Designing a minibinder against a Rubrobacter TubC docking domain protein

The target is a TubC N-terminal docking domain-containing protein from Rubrobacter xylanophilus. The site lies mostly on its β-strands and faces two helices of a 90-residue minibinder.

Target sequence: MHDGQEGAALRQLLEDAGFRRVERGSGKVYWEEPESGRLLSEEAAVKRLRKEGERRLREAGWEPSGSEEGYWSSPESGRLYPWYAALGLLNAGESP

Starting binder: SEAEELIEDLKKMAKKADPELKKIIEESVKVAEENEKNGLEAKEFSKALDKVLEKTEKYFEKSKLYTEKQKKDFLNDQKIIFRVLKDLNQ

Backbone model:
Amino acid sequence: MHDGQEGAALRQLLEDAGFRRVERGSGKVYWEEPESGRLLSEEAAVKRLRKEGERRLREAGWEPSGSEEGYWSSPESGRLYPWYAALGLLNAGESP
Amino acid sequence: SEAEELIEDLKKMAKKADPELKKIIEESVKVAEENEKNGLEAKEFSKALDKVLEKTEKYFEKSKLYTEKQKKDFLNDQKIIFRVLKDLNQ
Repeated sequence: MHDGQEGAALRQLLEDAGFRRVERGSGKVYWEEPESGRLLSEEAAVKRLRKEGERRLREAGWEPSGSEEGYWSSPESGRLYPWYAALGLLNAGESP
Repeated sequence: SEAEELIEDLKKMAKKADPELKKIIEESVKVAEENEKNGLEAKEFSKALDKVLEKTEKYFEKSKLYTEKQKKDFLNDQKIIFRVLKDLNQ
């Protein structure tokens, strides 16, 4: 389970990507993938989000860090962000 | 495994149910356990779980043992569990 700011960011990114949140009575959360309709665990949904998100980052000129796993450098500034923060900036049309 | 966790959830739901509903839930446990053990064709697995859901809905139309909220919550949970089980089977 991702907590705090990271968890909130990931869930927002999932929603922005078209995943629909589904909650069981127990409180367990699942995510419906937009094109397949497949209902995924949160861990599986985040993996899918990351794969597509990193493809989009690369297409937009972001570069993966060679030394920090999961970090990406902004095409405008060269600053490093974790992939989910970079994806959030990409979704907002920013690259500070 | 995630499938095994969901099967355990179904068993817990069965333990809390009246005898007739328990029997219906246990049909889904049997189907899911068979799929884990031997592998069922996806179409066959889905059809078997859909039949159990149908039996639950039909039983709830006549049962006086549960509130409408309890029936709704149970069916919602059963639908989600079955959907995840079907999606894992692929």

All structures and outcomes here are computed, so experiments could tell a different story.

At the start, binder helix 1 forms salt bridges from E5 to target K28 and from D9 to target R24. On helix 4, D77 also pairs with target R24, while I80, I81 and V84 together cover target V22, R24, Y30 and L39. Further along, binder R83 pairs with target E32, and D87 lies against target R38. Each trial mutates the best design so far, and mutations carry forward only where I say so.

Trial 1. E2D/L6M/D9L gives a large predicted loss. In helix 1, E2 originally grazes target Y30 and S41, L6 grazes target R24 and Y30, and D9 pairs with R24. The variant cannot be placed reliably on the target. Leucine cannot form a salt bridge, which makes D9L a suspect, but the three changes are not separated.

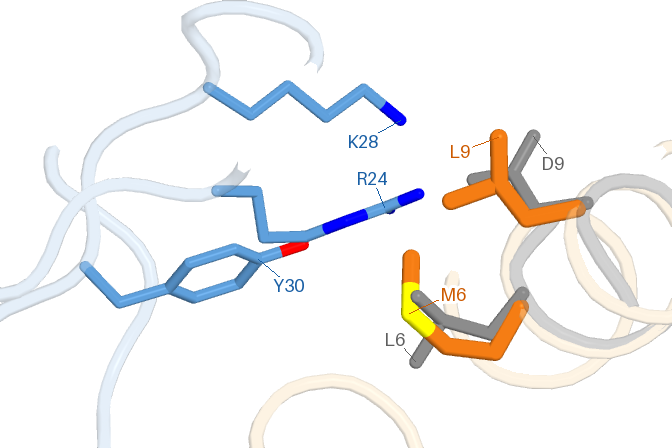
D9L and L6M overlaid on the earlier pose near target R24, K28 and Y30, with old side chains gray, new ones orange and target residues blue. Only one of the repeated predictions is pictured each time, with dashes for its possible hydrogen bonds; the text follows the consensus of the predictions, so the two can differ.

Trial 2. D77H/I81R/D87K is far inferior by the score, and its binding mode is uncertain. In helix 4, D77 loses the charge that pairs with target R24, the I81 resting on R24 becomes another arginine, and a lysine replaces D87 beside target R38. Charge repulsion is a likely explanation.

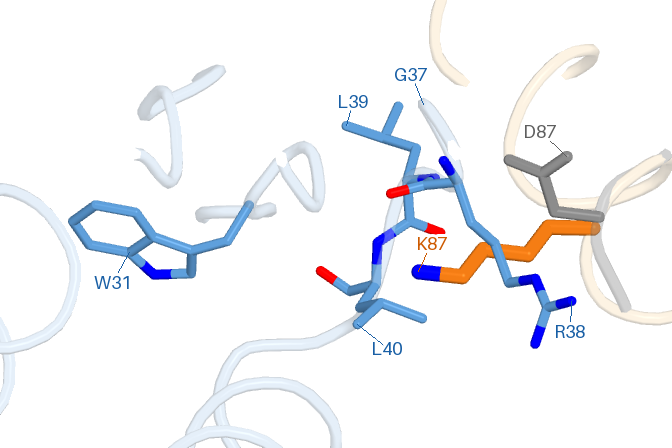
D87K overlaid on the earlier pose, beside target G37, R38 and L39.

Trial 3. With L6I/A14S/I81M, predicted affinity rises. Binder I6 still brushes target Y30 but no longer R24, position 14 stays out of contact, and M81 lies against target R24 as isoleucine did. Flexible methionine may fit the arginine's aliphatic stem better, though the contacts show no clear cause. All three mutations carry forward.

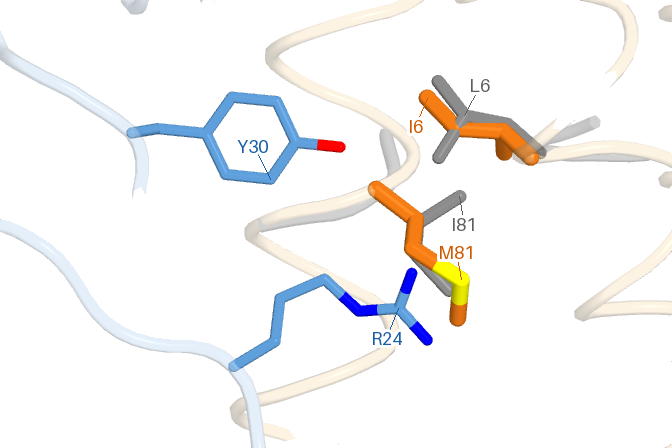
I81M and L6I with target R24 and Y30.

Trial 4. D87S is predicted to be helpful. Like aspartate, the serine near the end of helix 4 rests against target R38 and hydrogen-bonds to the backbone of target L39, and its own backbone still bonds to R38. It also adds packing against L39. A small polar group seems to fit closer here, with no negative charge needed despite the neighbouring arginine. S87 is kept.

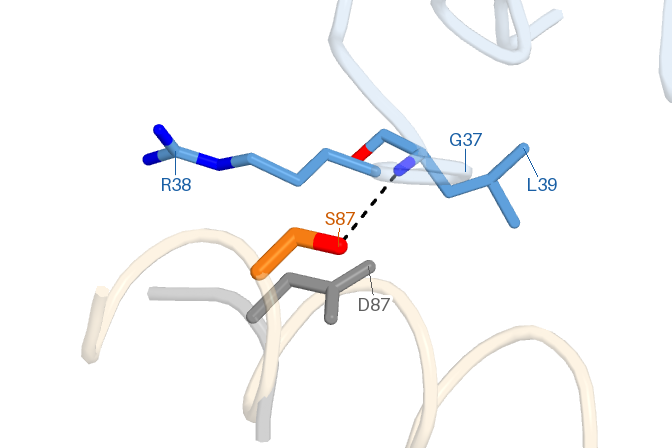
D87S with target G37, R38 and L39.

Trial 5. For E2I/I80Q/V84K, the modelled interface deteriorates sharply, leaving no trustworthy placement. In the best design so far, binder E2 pairs with target K28 and both hydrogen-bonds to and rests on target Y30. Binder I80 covers target V22, R24 and Y30, while V84 covers Y30 and L39. The mutations remove a polar anchor and put polar groups on a greasy patch, either of which could be costly.

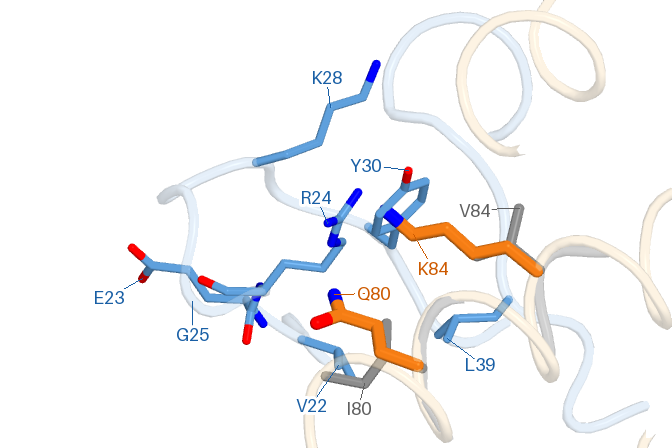
I80Q and V84K overlaid on the earlier pose, near target V22, R24, Y30 and L39.

Trial 6. E26K/V29I/K62N is predicted to be harmless but brings no gain. These positions in binder helices 2 and 3 make no lasting target contact before or after, which probably explains why even a charge reversal passes unnoticed.

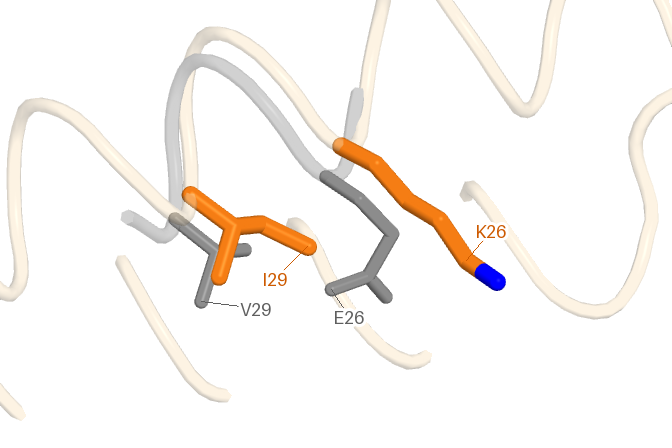
E26K and V29I, with no target residue close enough to draw.

Trial 7. D9W makes predicted affinity fall. The salt bridge to target R24 gives way to a glancing contact. Tryptophan can stack on arginine, but apparently does not replace the charge pair here. Binder S87 also loses its backbone hydrogen bond to target R38 and its packing on L39, suggesting that the change reaches across the interface.

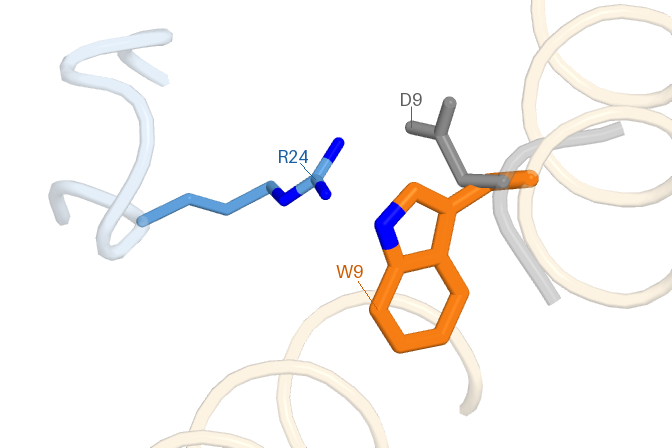
D9W beside target R24.

Trial 8. A42S/K43E/V52S leaves the score essentially level. All three positions are in binder helix 3, and neither the old nor the new side chains hold a contact with the target.

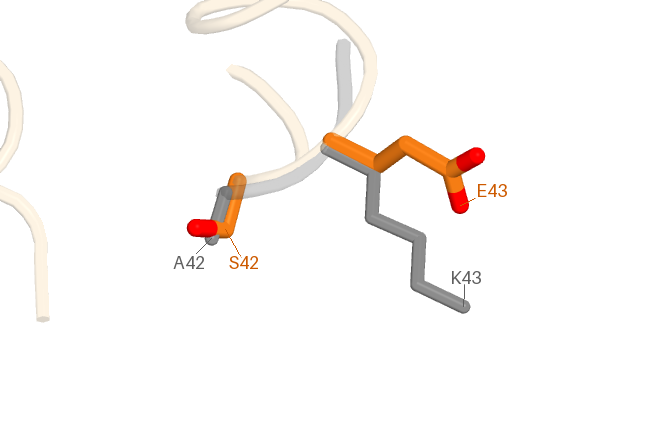
A42S and K43E, with no target residue within drawing range.

Trial 9. M81I/S87F/L88Q is inferior by the score. The restored I81 still lies against target R24, and position 88 remains out of contact. F87 keeps packing on target R38 but loses both of serine's hydrogen bonds and its packing on L39. A bulky ring without a hydroxyl is the most visible problem, although the other two mutations may contribute.

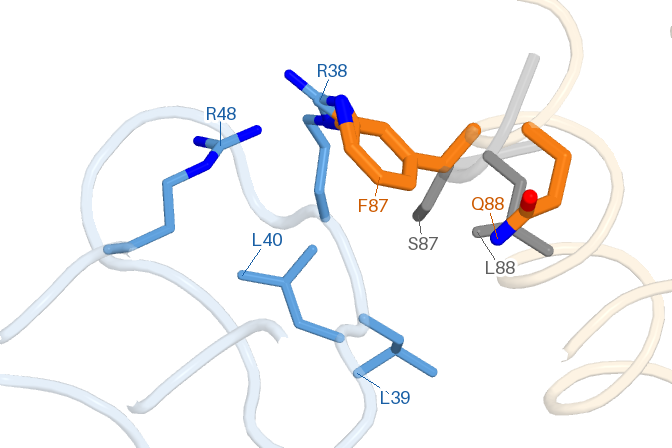
S87F and L88Q near target R38, L39, L40 and R48.

Trial 10. D9M/D77E/M81Q is predicted to be very harmful, and no dependable complex emerges. All three original side chains contact target R24. Methionine removes one salt bridge, and glutamine makes the packing partner polar. Glutamate keeps the charge at 77, but its extra length may disturb the pairing with R24 or the hydrogen bond to the target G25 backbone.

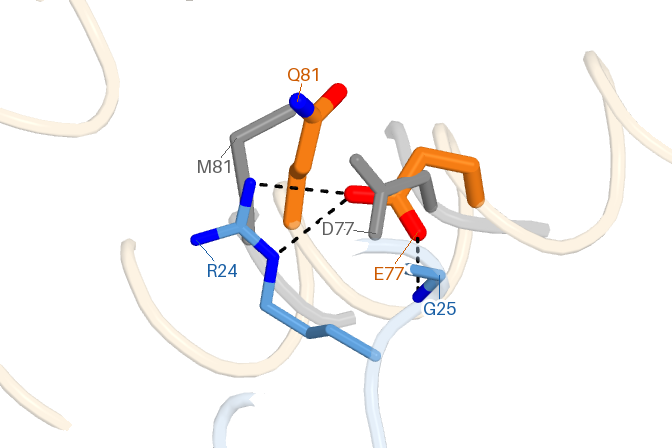
D77E and M81Q with target R24 and G25.

Trial 11. V52S alone makes no appreciable difference to predicted affinity. Neither valine nor serine at this helix 3 position engages the target, consistent with trial 8.

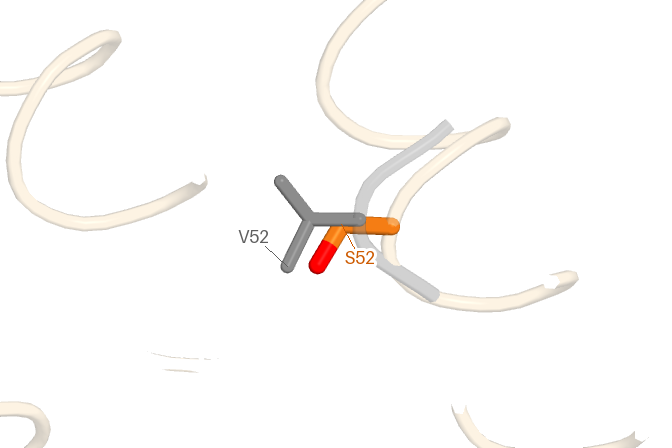
V52S, with no target residue near enough to show.

Trial 12. I6W/M81W/S87E brings a steep predicted loss, and the binder's position becomes uncertain. Tryptophans replace I6, which skims target Y30, and M81, which rests on target R24, so crowding is plausible. Glutamate may also be too long for serine's hydrogen bond to the target L39 backbone.

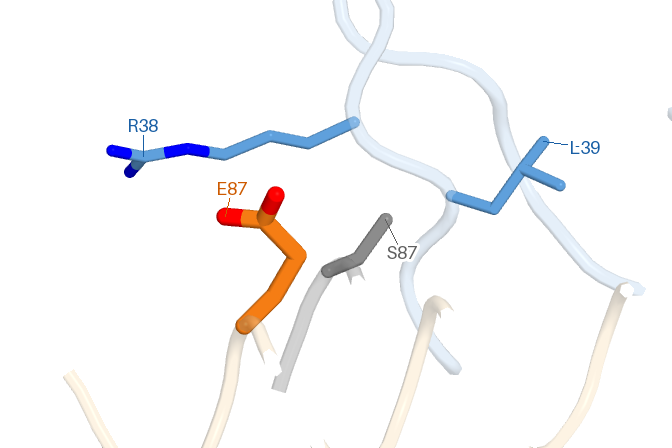
S87E beside target R38 and L39.

Trial 13. E27A is neutral by the score. This helix 2 position has no persistent target contact with either side chain. Elsewhere, binder E2 trades its hydrogen bond to target Y30 for one to target S41, with no evident net effect.

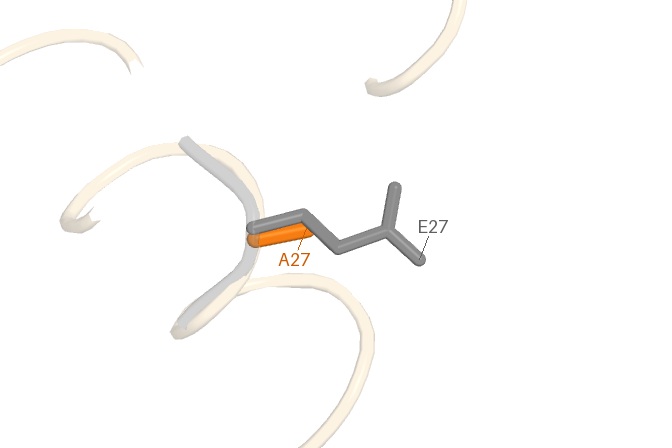
E27A, with no target residue in drawing range.

Trial 14. With D77F/I80H/Q90W, predicted affinity falls a long way, and the model settles on no reliable arrangement. Phenylalanine can make neither D77's salt bridge to target R24 nor its hydrogen bond to the G25 backbone. Histidine puts a polar ring where I80 covers target V22, R24 and Y30. The terminal Q90 only brushes target R38, so I suspect the first two mutations more.

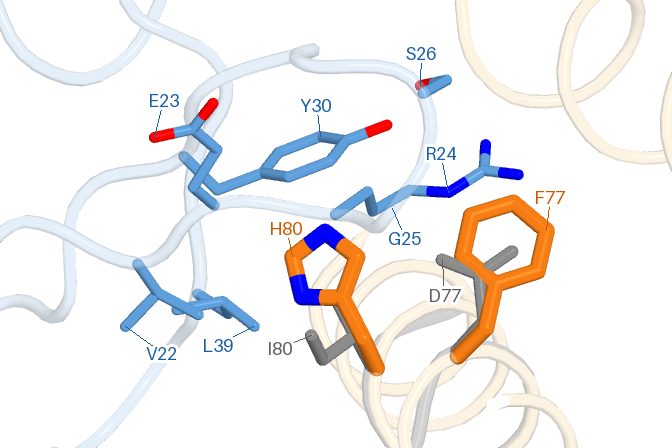
I80H and D77F overlaid on the earlier pose, near target V22, R24, G25 and Y30.

Trial 15. D9R is far inferior by the score, with no credible binding geometry. An acid paired with target R24 becomes a positive residue that would be expected to repel it. Together with D9W, this single mutation suggests that losing the charge is costly and reversing it costlier still.

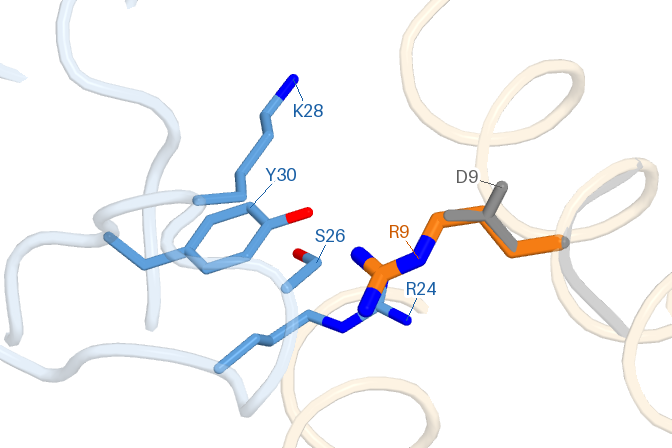
D9R overlaid on the earlier pose, near target R24, S26, K28 and Y30.

Trial 16. With E26K/N76D/L88E, the modelled interface improves. Position 26 in helix 2 and positions 76 and 88 in helix 4 make no sustained target contact before or after. Elsewhere, binder I6 gains packing on target R24, while D77 loses its packing there but keeps the salt bridge. The new acids might suit this arginine-rich face at a distance, but the contacts do not settle the cause. All three mutations are kept.

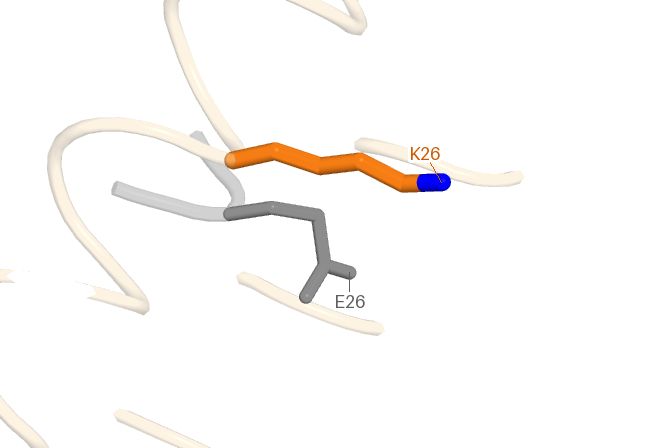
E26K, with no target residue close enough to appear.

The best design overall is the one from trial 16, carrying L6I/A14S/E26K/N76D/I81M/D87S/L88E. It is far superior to the start by the score, and its interface is predicted with confidence.

Final binder: SEAEEIIEDLKKMSKKADPELKKIIKESVKVAEENEKNGLEAKEFSKALDKVLEKTEKYFEKSKLYTEKQKKDFLDDQKIMFRVLKSENQ

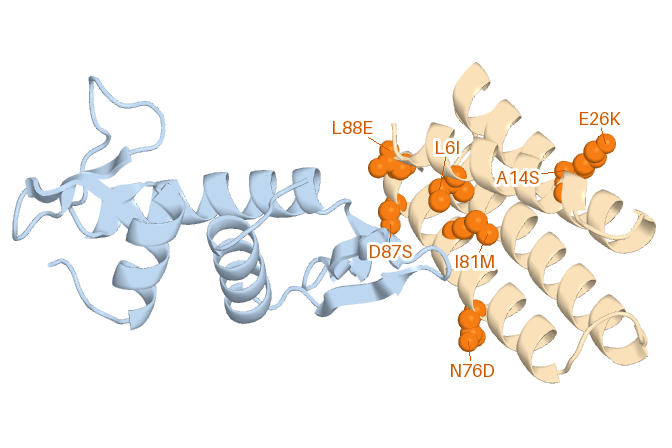
The final complex, with the target pale blue, the binder pale orange and side chains that differ from the start as orange spheres.

The predictions favor a binder that surrounds target R24, with acids at binder positions 9 and 77 and moderately sized hydrophobic residues at 6, 80 and 81. I80 also covers target V22, and V84 covers target Y30 and L39. The evidence is cleanest for D9, since the other positions changed only in combination.

At one end of the modelled interface, binder E2 and E5 pair with target K28. At the other, binder R83 pairs with target E32 and hydrogen-bonds to the G37 backbone, despite lying near target R20. E5 and R83 are never mutated, so their importance is untested. Position 87 does best with a small serine that bonds to the target L39 backbone and fits against R38 and L39.

The predictions argue against positive charge facing target R24, polar replacements at binder 80 and 84, and bulky aromatics at 6, 9, 77, 81 or 87, though most of these appear only in combined mutations. Changes confined to helices 2 and 3 make little predicted difference.